Researcher: The target is a bacterial protein containing a transcriptional coactivator p15 (PC4) C-terminal domain: MDKTISTFSKNKFQEIRIGIREFKGNDLIDIRIWTMTQGTEEMVPTAKGVSMNINLLKDLKKAIAEVEEILKENKMLDKE

The starting binder is a nanobody: QVQLQESGGGLVQPGGSLRLSCAASGFIVRDHDLYWVRQAPEKGLEWVSTILSVGGLVYYKDSVKGRFTVSRDNAKNTLYLQMNSLKPEDAAQYYCARLEMNDNTDEPIEYRGQGTQVTVSS

Structure prediction before any mutation:
């Protein structure tokens, strides 16, 4: 499967795309900065990011949940 | 001095194939993110494909997926675009480019060649 799943703004020039990709027989979660270029109408991918095997999905979810709990405990989530 | 020289364009019938080459000098293609863009007459530049230095990951515009293949030959310091099942809408001047990102400003810096013309007609 090769599909962008979610996109959100990073800054004026860049966005973060989260997608599922196949590369050399591996299924990957791709989290990556995409950027405006000079002259193109579309964002393009950059080397800034991480690709990981989909088998790491549970670990990633657990890690993000733990980050959220720390932020809540420290009252760092302004818009709950 | 960074230079990129595209070649391999030409006239092909719909459904045909072409292989574009991008010879690089002044840098090692393996160490850099490289991409193909194209421009049809009186149109803007359209991104086509990217090959990243990290892991050799490749990305394609949806309209060319399954038909185009980007690759590189590190021994020849050359980037390739294999184009199969060509359509009239693929006719354009094709450019290869090197993308640099400034970590402090996030603004990209690009180097681009002179281009090579692809014409698709019956």
């Amino acid at each position: 499967m090769d599909k962008t799943i979610s996109t959100f703004s990073k800054n004026k020039f860049q966005e973060i795309r989260i997608g599922i990709r196949e590369f050399k027989g591996n299924d990957l979660i791709d989290i990556r900065i995409w950027t405006m270029t000079q002259g193109t109408e579309e964002m393009v991918p950059t080397a800034k990011g991480v690709s990981m095997n989909i088998n790491l999905l549970k670990d990633l979810k657990k890690a993000i949940a733990e980050v959220e709990e720390i932020l809540k405990e420290n009252k760092m989530l302004d818009k709950e | 001095q960074v230079q990129l020289q595209e070649s391999g364009g030409g006239l092909v019938q719909p459904g045909g194939s072409l292989r574009l080459s991008c010879a690089a000098s002044g840098f090692i293609v393996r160490d850099h993110d490289l991409y193909w863009v194209r421009q049809a007459p009186e149109k803007g530049l359209e991104w086509v494909s990217t090959i990243l230095s990290v892991g050799g990951l490749v990305y394609y515009k949806d309209s060319v997926k399954g038909r185009f293949t980007v690759s590189r030959d590190n021994a020849k310091n050359t980037l390739y675009l294999q184009m199969n099942s060509l359509k009239p809408e693929d006719a354009a001047q094709y450019y290869c480019a090197r993308l640099e990102m400034n970590d402090n400003t996030d603004e990209p810096i690009e180097y681009r060649g002179q281009g090579t013309q692809v014409t698709v007609s019956s």

Numbering runs sequentially along each chain, not by an antibody scheme. Where is the site?

Modeller: It centres on the target's loop from Met36 to Lys48 and the neighbouring strand residues Arg21, Phe23, Asp30, Arg32 and Trp34. The nanobody meets it with all three CDRs and part of its framework. All structures and binding outcomes here are computed predictions, not measurements. Each mutant is built on and compared with the reference, the best design so far.

Researcher: Is S53T+P108A something I'd regret ordering?

Modeller: Not really; predicted binding is unchanged, so the reference stays. CDR2's Ser53 only grazes target Ala47, and threonine finds no steady partner. In CDR3, proline and alanine alike just brush the target loop.

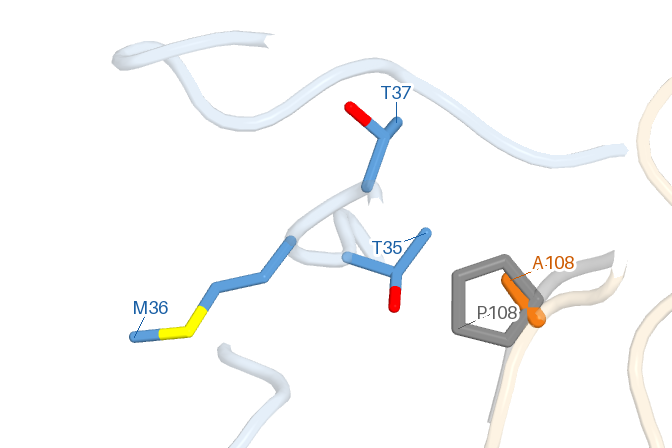
P108A beside target Thr35, Met36 and Thr37, with the old side chain gray, the new one orange and target residues blue. These views use one predicted model apiece and draw its polar contacts as dashes; the text follows the consensus of the predictions, so the two can differ.

Researcher: Rank D33K against the reference: which binds more strongly?

Modeller: The reference, by prediction. CDR1's Asp33 rests against target Ala47 and hydrogen-bonds to its backbone. A longer, positive lysine probably cannot replace that bond, though the mutant has no reliable placement to inspect.

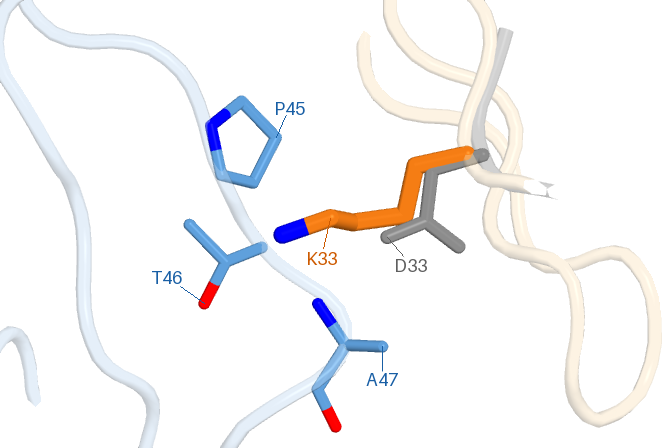
D33K laid onto the reference's pose, with target Pro45, Thr46 and Ala47.

Researcher: Does L52F+M101D hurt binding?

Modeller: Yes, it is predicted to. CDR2's Leu52 nestles against target Arg32, Thr46 and Ala47, while CDR3's Met101 meets target Thr46 and Lys48. A bulky ring or a new charge could disturb that fit, but the mutant's pose is uncertain and neither mutation is isolated.

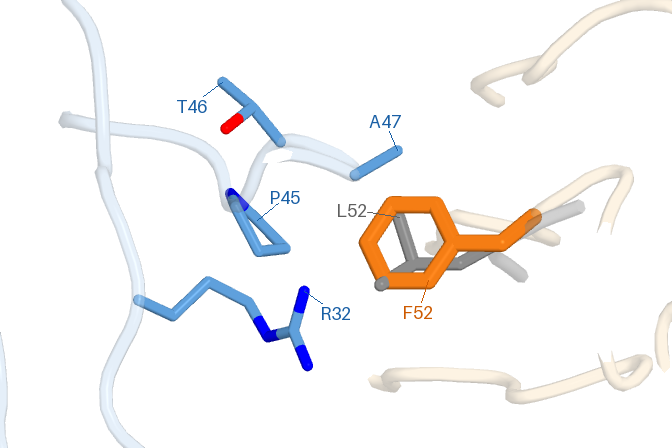
L52F among target Arg32, Pro45, Thr46 and Ala47.

Researcher: Would I regret ordering Y35H+L52V+P108D?

Modeller: Probably; predicted binding gets worse. Binder Tyr35 and Pro108 only skim the target loop, whereas Leu52 is well seated, and valine may be too short to replace it. With mutations combined and no dependable pose, that remains a guess.

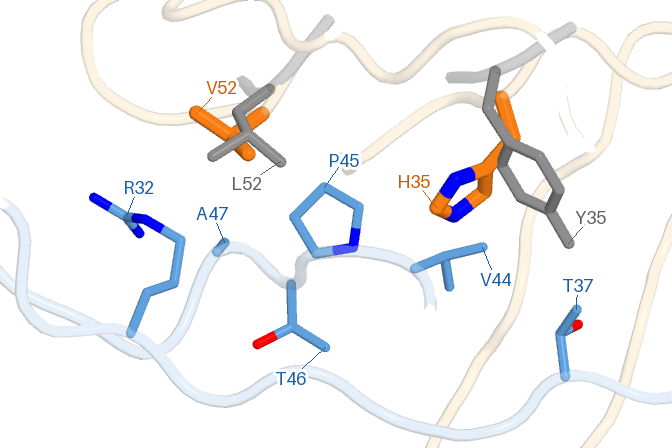
L52V and Y35H with target Arg32, Thr37 and Val44 through Ala47.

Researcher: Which binds more strongly, S53I+V54E+D106S or the reference?

Modeller: The reference is expected to. Binder Val54 contacts target Ala47, a nonpolar partner unlikely to suit glutamate. CDR3's Asp106 contacts target Gln14 and makes a salt bridge to target Lys10 that serine cannot. The mutant's geometry is unresolved, so the cause is too.

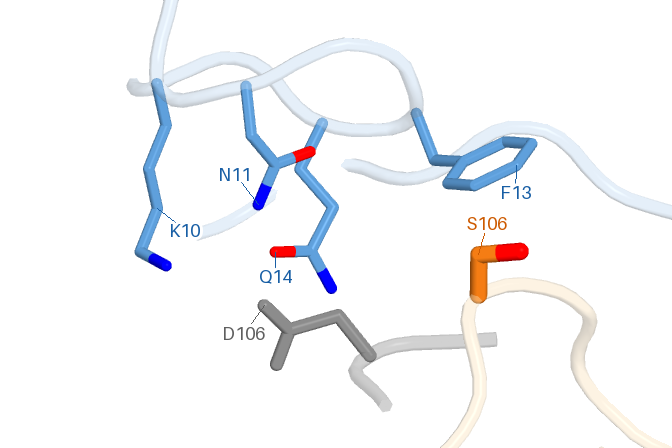
D106S laid onto the reference's pose, with target Lys10, Asn11, Phe13 and Gln14.

Researcher: Does T50A+G55S hurt binding?

Modeller: No, predicted binding is essentially unchanged, and the start remains the reference. In CDR2, Ala50 keeps threonine's contact with target Pro45, and Ser55, like glycine, grazes target Phe23. Contacts gained by CDR1 may offset those lost by binder Leu45 and Asp106.

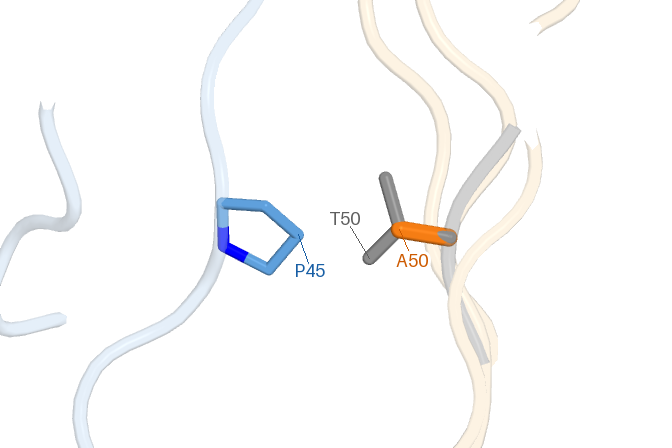
T50A beside target Pro45.

Researcher: Is V58T an order I'd regret?

Modeller: No, it improves predicted binding and becomes the reference. CDR2's Val58 hydrogen-bonds through its backbone to target Arg21, while the similarly sized but polar threonine merely brushes target Phe23. The contacts don't explain the gain.

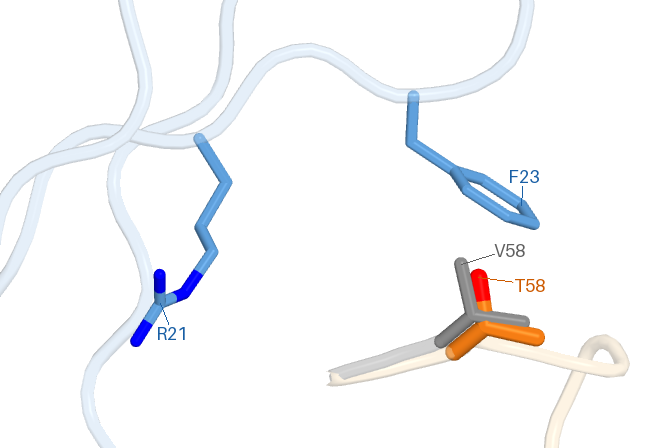
V58T near target Arg21 and Phe23.

Researcher: How does L52M+Y59F+D103Y rank against the reference?

Modeller: The reference is predicted to bind far more strongly. CDR2's Tyr59 hydrogen-bonds to target Asp30 and Arg32, and phenylalanine lacks the hydroxyl for that. This is a plausible cause, but the binder also loses its well-seated Leu52 and gains bulk at the unengaged position 103, and the mutant cannot be placed reliably.

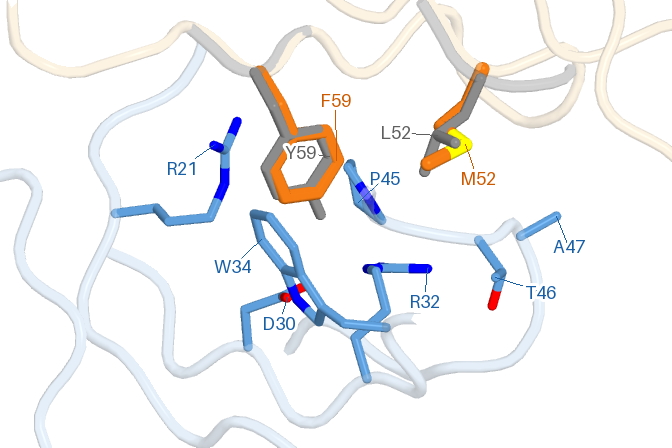
Y59F and L52M with target Arg21, Asp30, Arg32, Trp34 and Pro45 through Ala47.

Researcher: Does N102D hurt binding?

Modeller: Yes, predicted binding weakens. Neither residue at this CDR3 position holds a steady contact, so the charge may act indirectly. Other CDR3 residues lose contact with target Phe13, Gln14 and Thr35, although binder Asp103 gains a salt bridge to target Lys48.

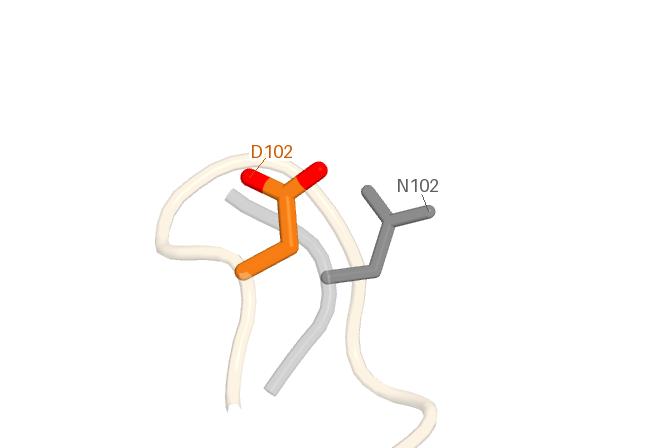
N102D, with no target residue close enough to draw.

Researcher: Would I regret ordering L57M+E107Y+P108A?

Modeller: No, predicted binding improves, and this becomes the reference. CDR2's Leu57 contacts target Phe23, and the longer, flexible methionine also reaches target Arg21 and Ser51. Binder position 107 trades target Phe13 for Gln38, while Ala108 sits more loosely than proline. Binder Tyr35 also gains a hydrogen bond to the backbone of target Pro45. No single mutation can take the credit.

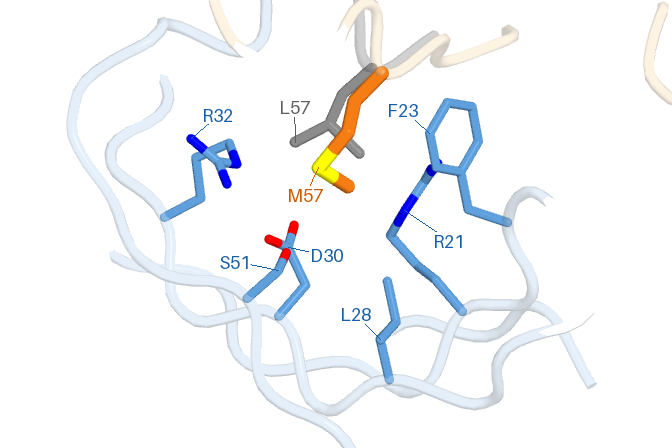
L57M with target Arg21, Phe23, Leu28, Asp30, Arg32 and Ser51.

Researcher: Rank N104G against the reference: which is stronger?

Modeller: Neither; they look equivalent in the prediction, so the reference stays. This CDR3 position has no lasting target contact with or without its side chain.

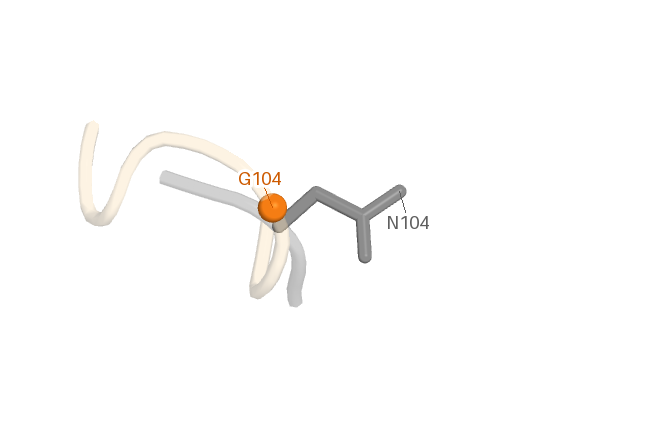
N104G, with no target residue near enough to show.

Researcher: Does G56E+T58Q+Y107F hurt binding?

Modeller: Yes, modelled binding suffers. Binder position 56 still skims target Phe23, and position 58 keeps the backbone bond to target Arg21 seen in the current reference. The ring at 107 shifts from target Gln38 to Thr35, and binder Trp47 loses a backbone bond to target Glu42. Either might contribute.

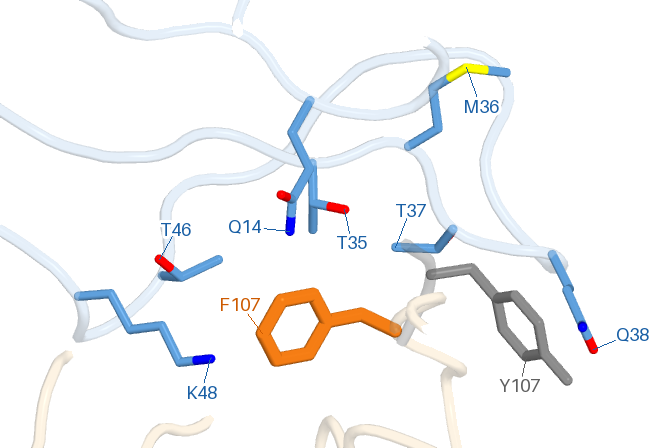
Y107F with target Gln14, Thr35 through Gln38, Thr46 and Lys48.

Researcher: Is Y59W+I109L something I'd regret ordering?

Modeller: Probably; computed binding is worse. Binder Trp59 lies against the same residues as tyrosine but loses the hydrogen bonds to target Asp30 and Arg32. CDR3's position 109 is unengaged either way, making those bonds the likelier explanation.

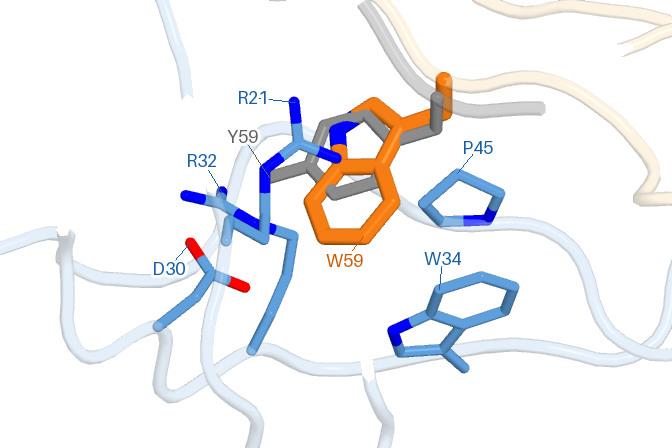
Y59W among target Arg21, Asp30, Arg32, Trp34 and Pro45.

Researcher: Which binds more strongly, I109K+E110M or the reference?

Modeller: The mutant is predicted stronger and becomes the reference. Binder Lys109 only grazes target Gln38. Met110 exchanges glutamate's hydrogen bond to the backbone of target Gly39 for contact with target Thr37. Nearby, binder Ala108 gains backbone-to-backbone hydrogen bonds with target Met36 and Gln38, suggesting that the pair helps CDR3 lie along the target loop like a strand.

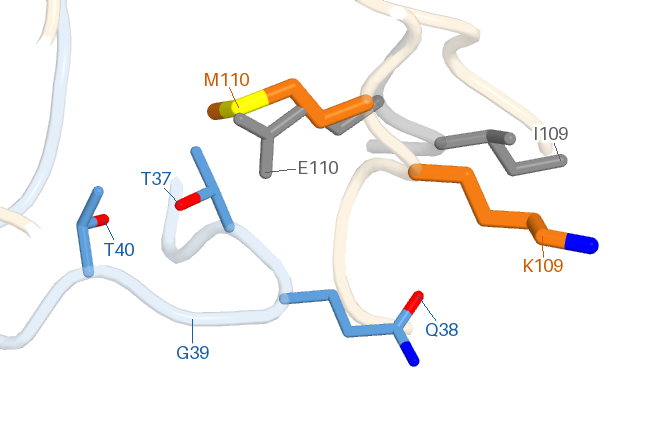
E110M and I109K beside target Thr37, Gln38, Gly39 and Thr40.

Researcher: Does Y35V+A108V hurt binding?

Modeller: Yes, it is expected to. CDR1's Tyr35 leans on target Val44 and hydrogen-bonds to the backbone of target Pro45; valine does neither. Binder Val108 adds contact with target Thr35 and Thr37 but loses the backbone bond to target Met36. The added packing apparently does not repay those losses.

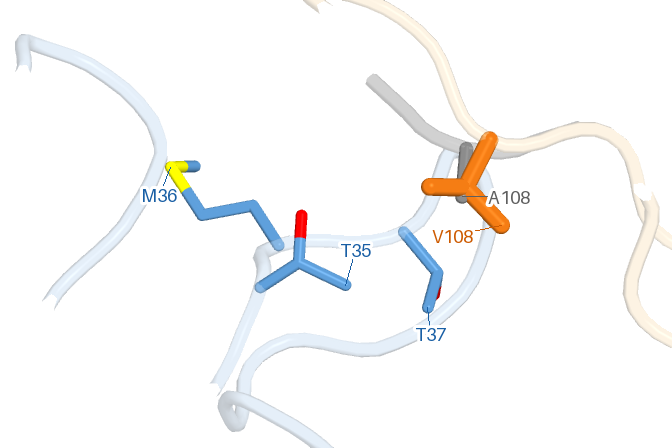
A108V beside target Thr35, Met36 and Thr37.

Researcher: Would I regret ordering T50P+L99I+N104D?

Modeller: Probably; predicted binding drops. In this reference, binder Asn104 hydrogen-bonds to target Gln14 and Lys48, whereas aspartate rests against target Asn11. Binder Ile99 adds contact with target Val44. Binder Pro50 still meets target Pro45, but its rigid backbone may disturb Trp47, Leu52 and Met57 on its own chain, which all lose contacts. The effects cannot be separated.

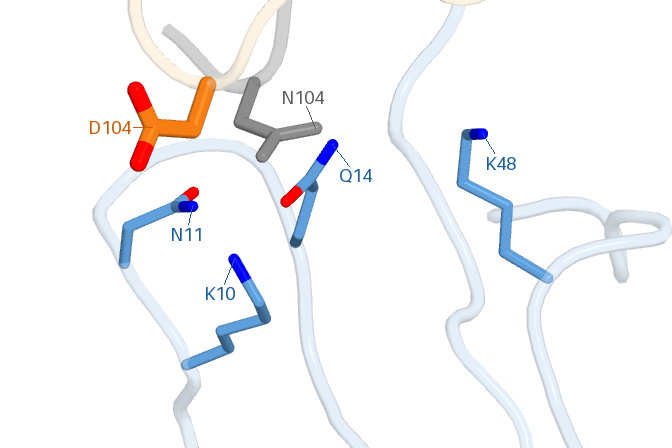
N104D with target Lys10, Asn11, Gln14 and Lys48.

Researcher: How does M101N+N104G rank against the reference?

Modeller: The mutant appears stronger in the prediction and becomes the reference. Binder position 101 gives up target Thr35 and Thr46, and position 104 loses its hydrogen bonds. Meanwhile, binder Asn102 gains a backbone bond to target Gln14, and binder Met110 reaches target Thr40. Glycine's flexibility may help CDR3 settle, but N104G alone is neutral on an earlier reference, so the gain may depend on M101N or the changed surroundings.

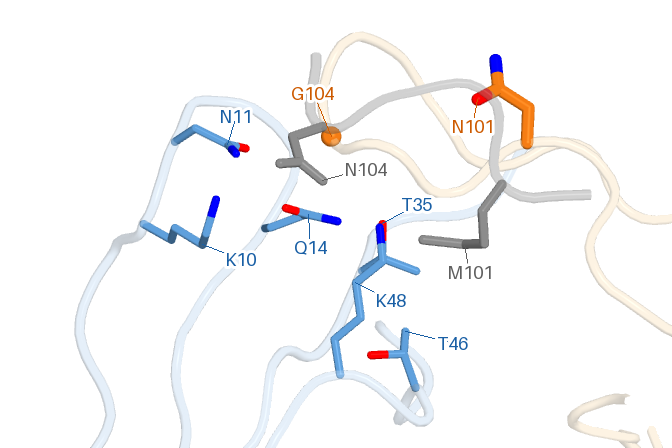
N104G and M101N with target Lys10, Asn11, Gln14, Thr35, Thr46 and Lys48.

Researcher: Does Y59D+G104F hurt binding?

Modeller: Yes, the predicted loss is large. Binder Asp59 forms a salt bridge with target Arg21 but gives up tyrosine's hydrogen bonds and its contacts with target Arg32, Trp34 and Pro45. Binder Phe104 presses against target Gln14 and Thr35, while binder Asn102 loses its bond to Gln14. Losing the tyrosine probably matters, though replacing glycine may too.

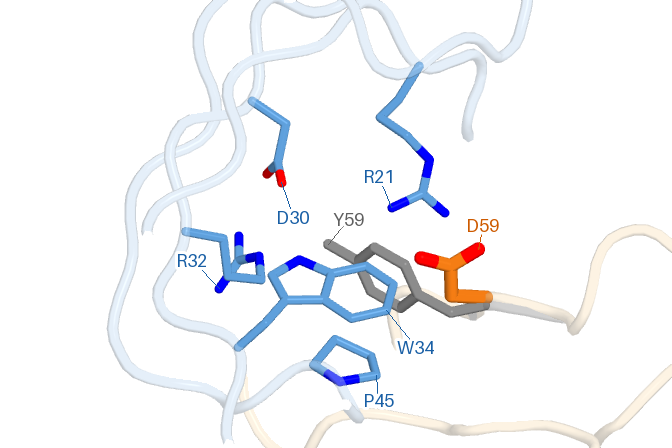
Y59D among target Arg21, Asp30, Arg32, Trp34 and Pro45.

Researcher: Is T58W+L99Q an order I'd regret?

Modeller: Probably; predicted binding is far worse. Binder Trp58 keeps the backbone bond to target Arg21 and adds contact with target Phe23, while binder Gln99, like leucine, only skims the target loop. These local contacts don't explain the drop. Binder Leu45, Asn102 and Met110 lose interactions with target Glu41, Gln14 and Thr40 respectively, hinting at a wider shift.

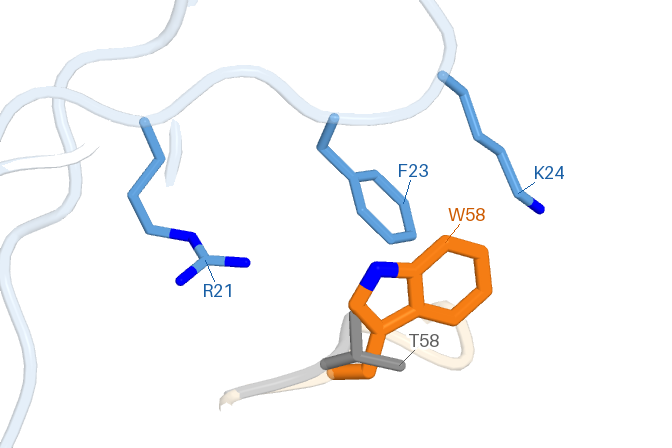
T58W near target Arg21, Phe23 and Lys24.

Researcher: Which design is best overall?

Modeller: The one carrying L57M+V58T+M101N+N104G+E107Y+P108A+I109K+E110M. It is predicted to bind far better than the start, with a confidently modelled interface.

Its sequence is: QVQLQESGGGLVQPGGSLRLSCAASGFIVRDHDLYWVRQAPEKGLEWVSTILSVGGMTYYKDSVKGRFTVSRDNAKNTLYLQMNSLKPEDAAQYYCARLENNDGTDYAKMYRGQGTQVTVSS

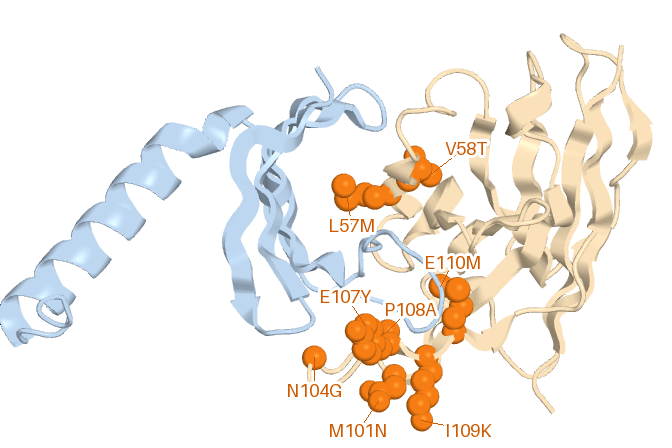
The whole final complex, with the target pale blue, the binder pale orange and side chains that differ from the start as orange spheres.

Researcher: What does this target want from a binder?

Modeller: The predictions favor tyrosine at binder position 59, offering a ring to target Arg21, Trp34 and Pro45 and a hydroxyl to target Asp30 and Arg32. Around it, they favor leucine at 52, flexible methionine at 57 and small, polar threonine at 58.

Along the target loop, they favor hydrogen bonds to its backbone, supplied by binder Asp33, Tyr35, Leu45 and a small Ala108. Binder Trp47, Tyr107 and Met110 add aromatic and nonpolar packing, and binder Lys61 pairs with target Glu42. Earlier in CDR3, neutral Asn101, Asn102 and Gly104 are the favored combination.

They disfavor lysine at 33 and aspartate at 102, each tested alone. Every mutant replacing binder Tyr35, Leu52, Tyr59 or Leu99, or enlarging position 58, also fares worse, though always alongside other mutations. Avoid adding bulk or a salt bridge at the expense of the hydrogen bonds that appear to align the two proteins.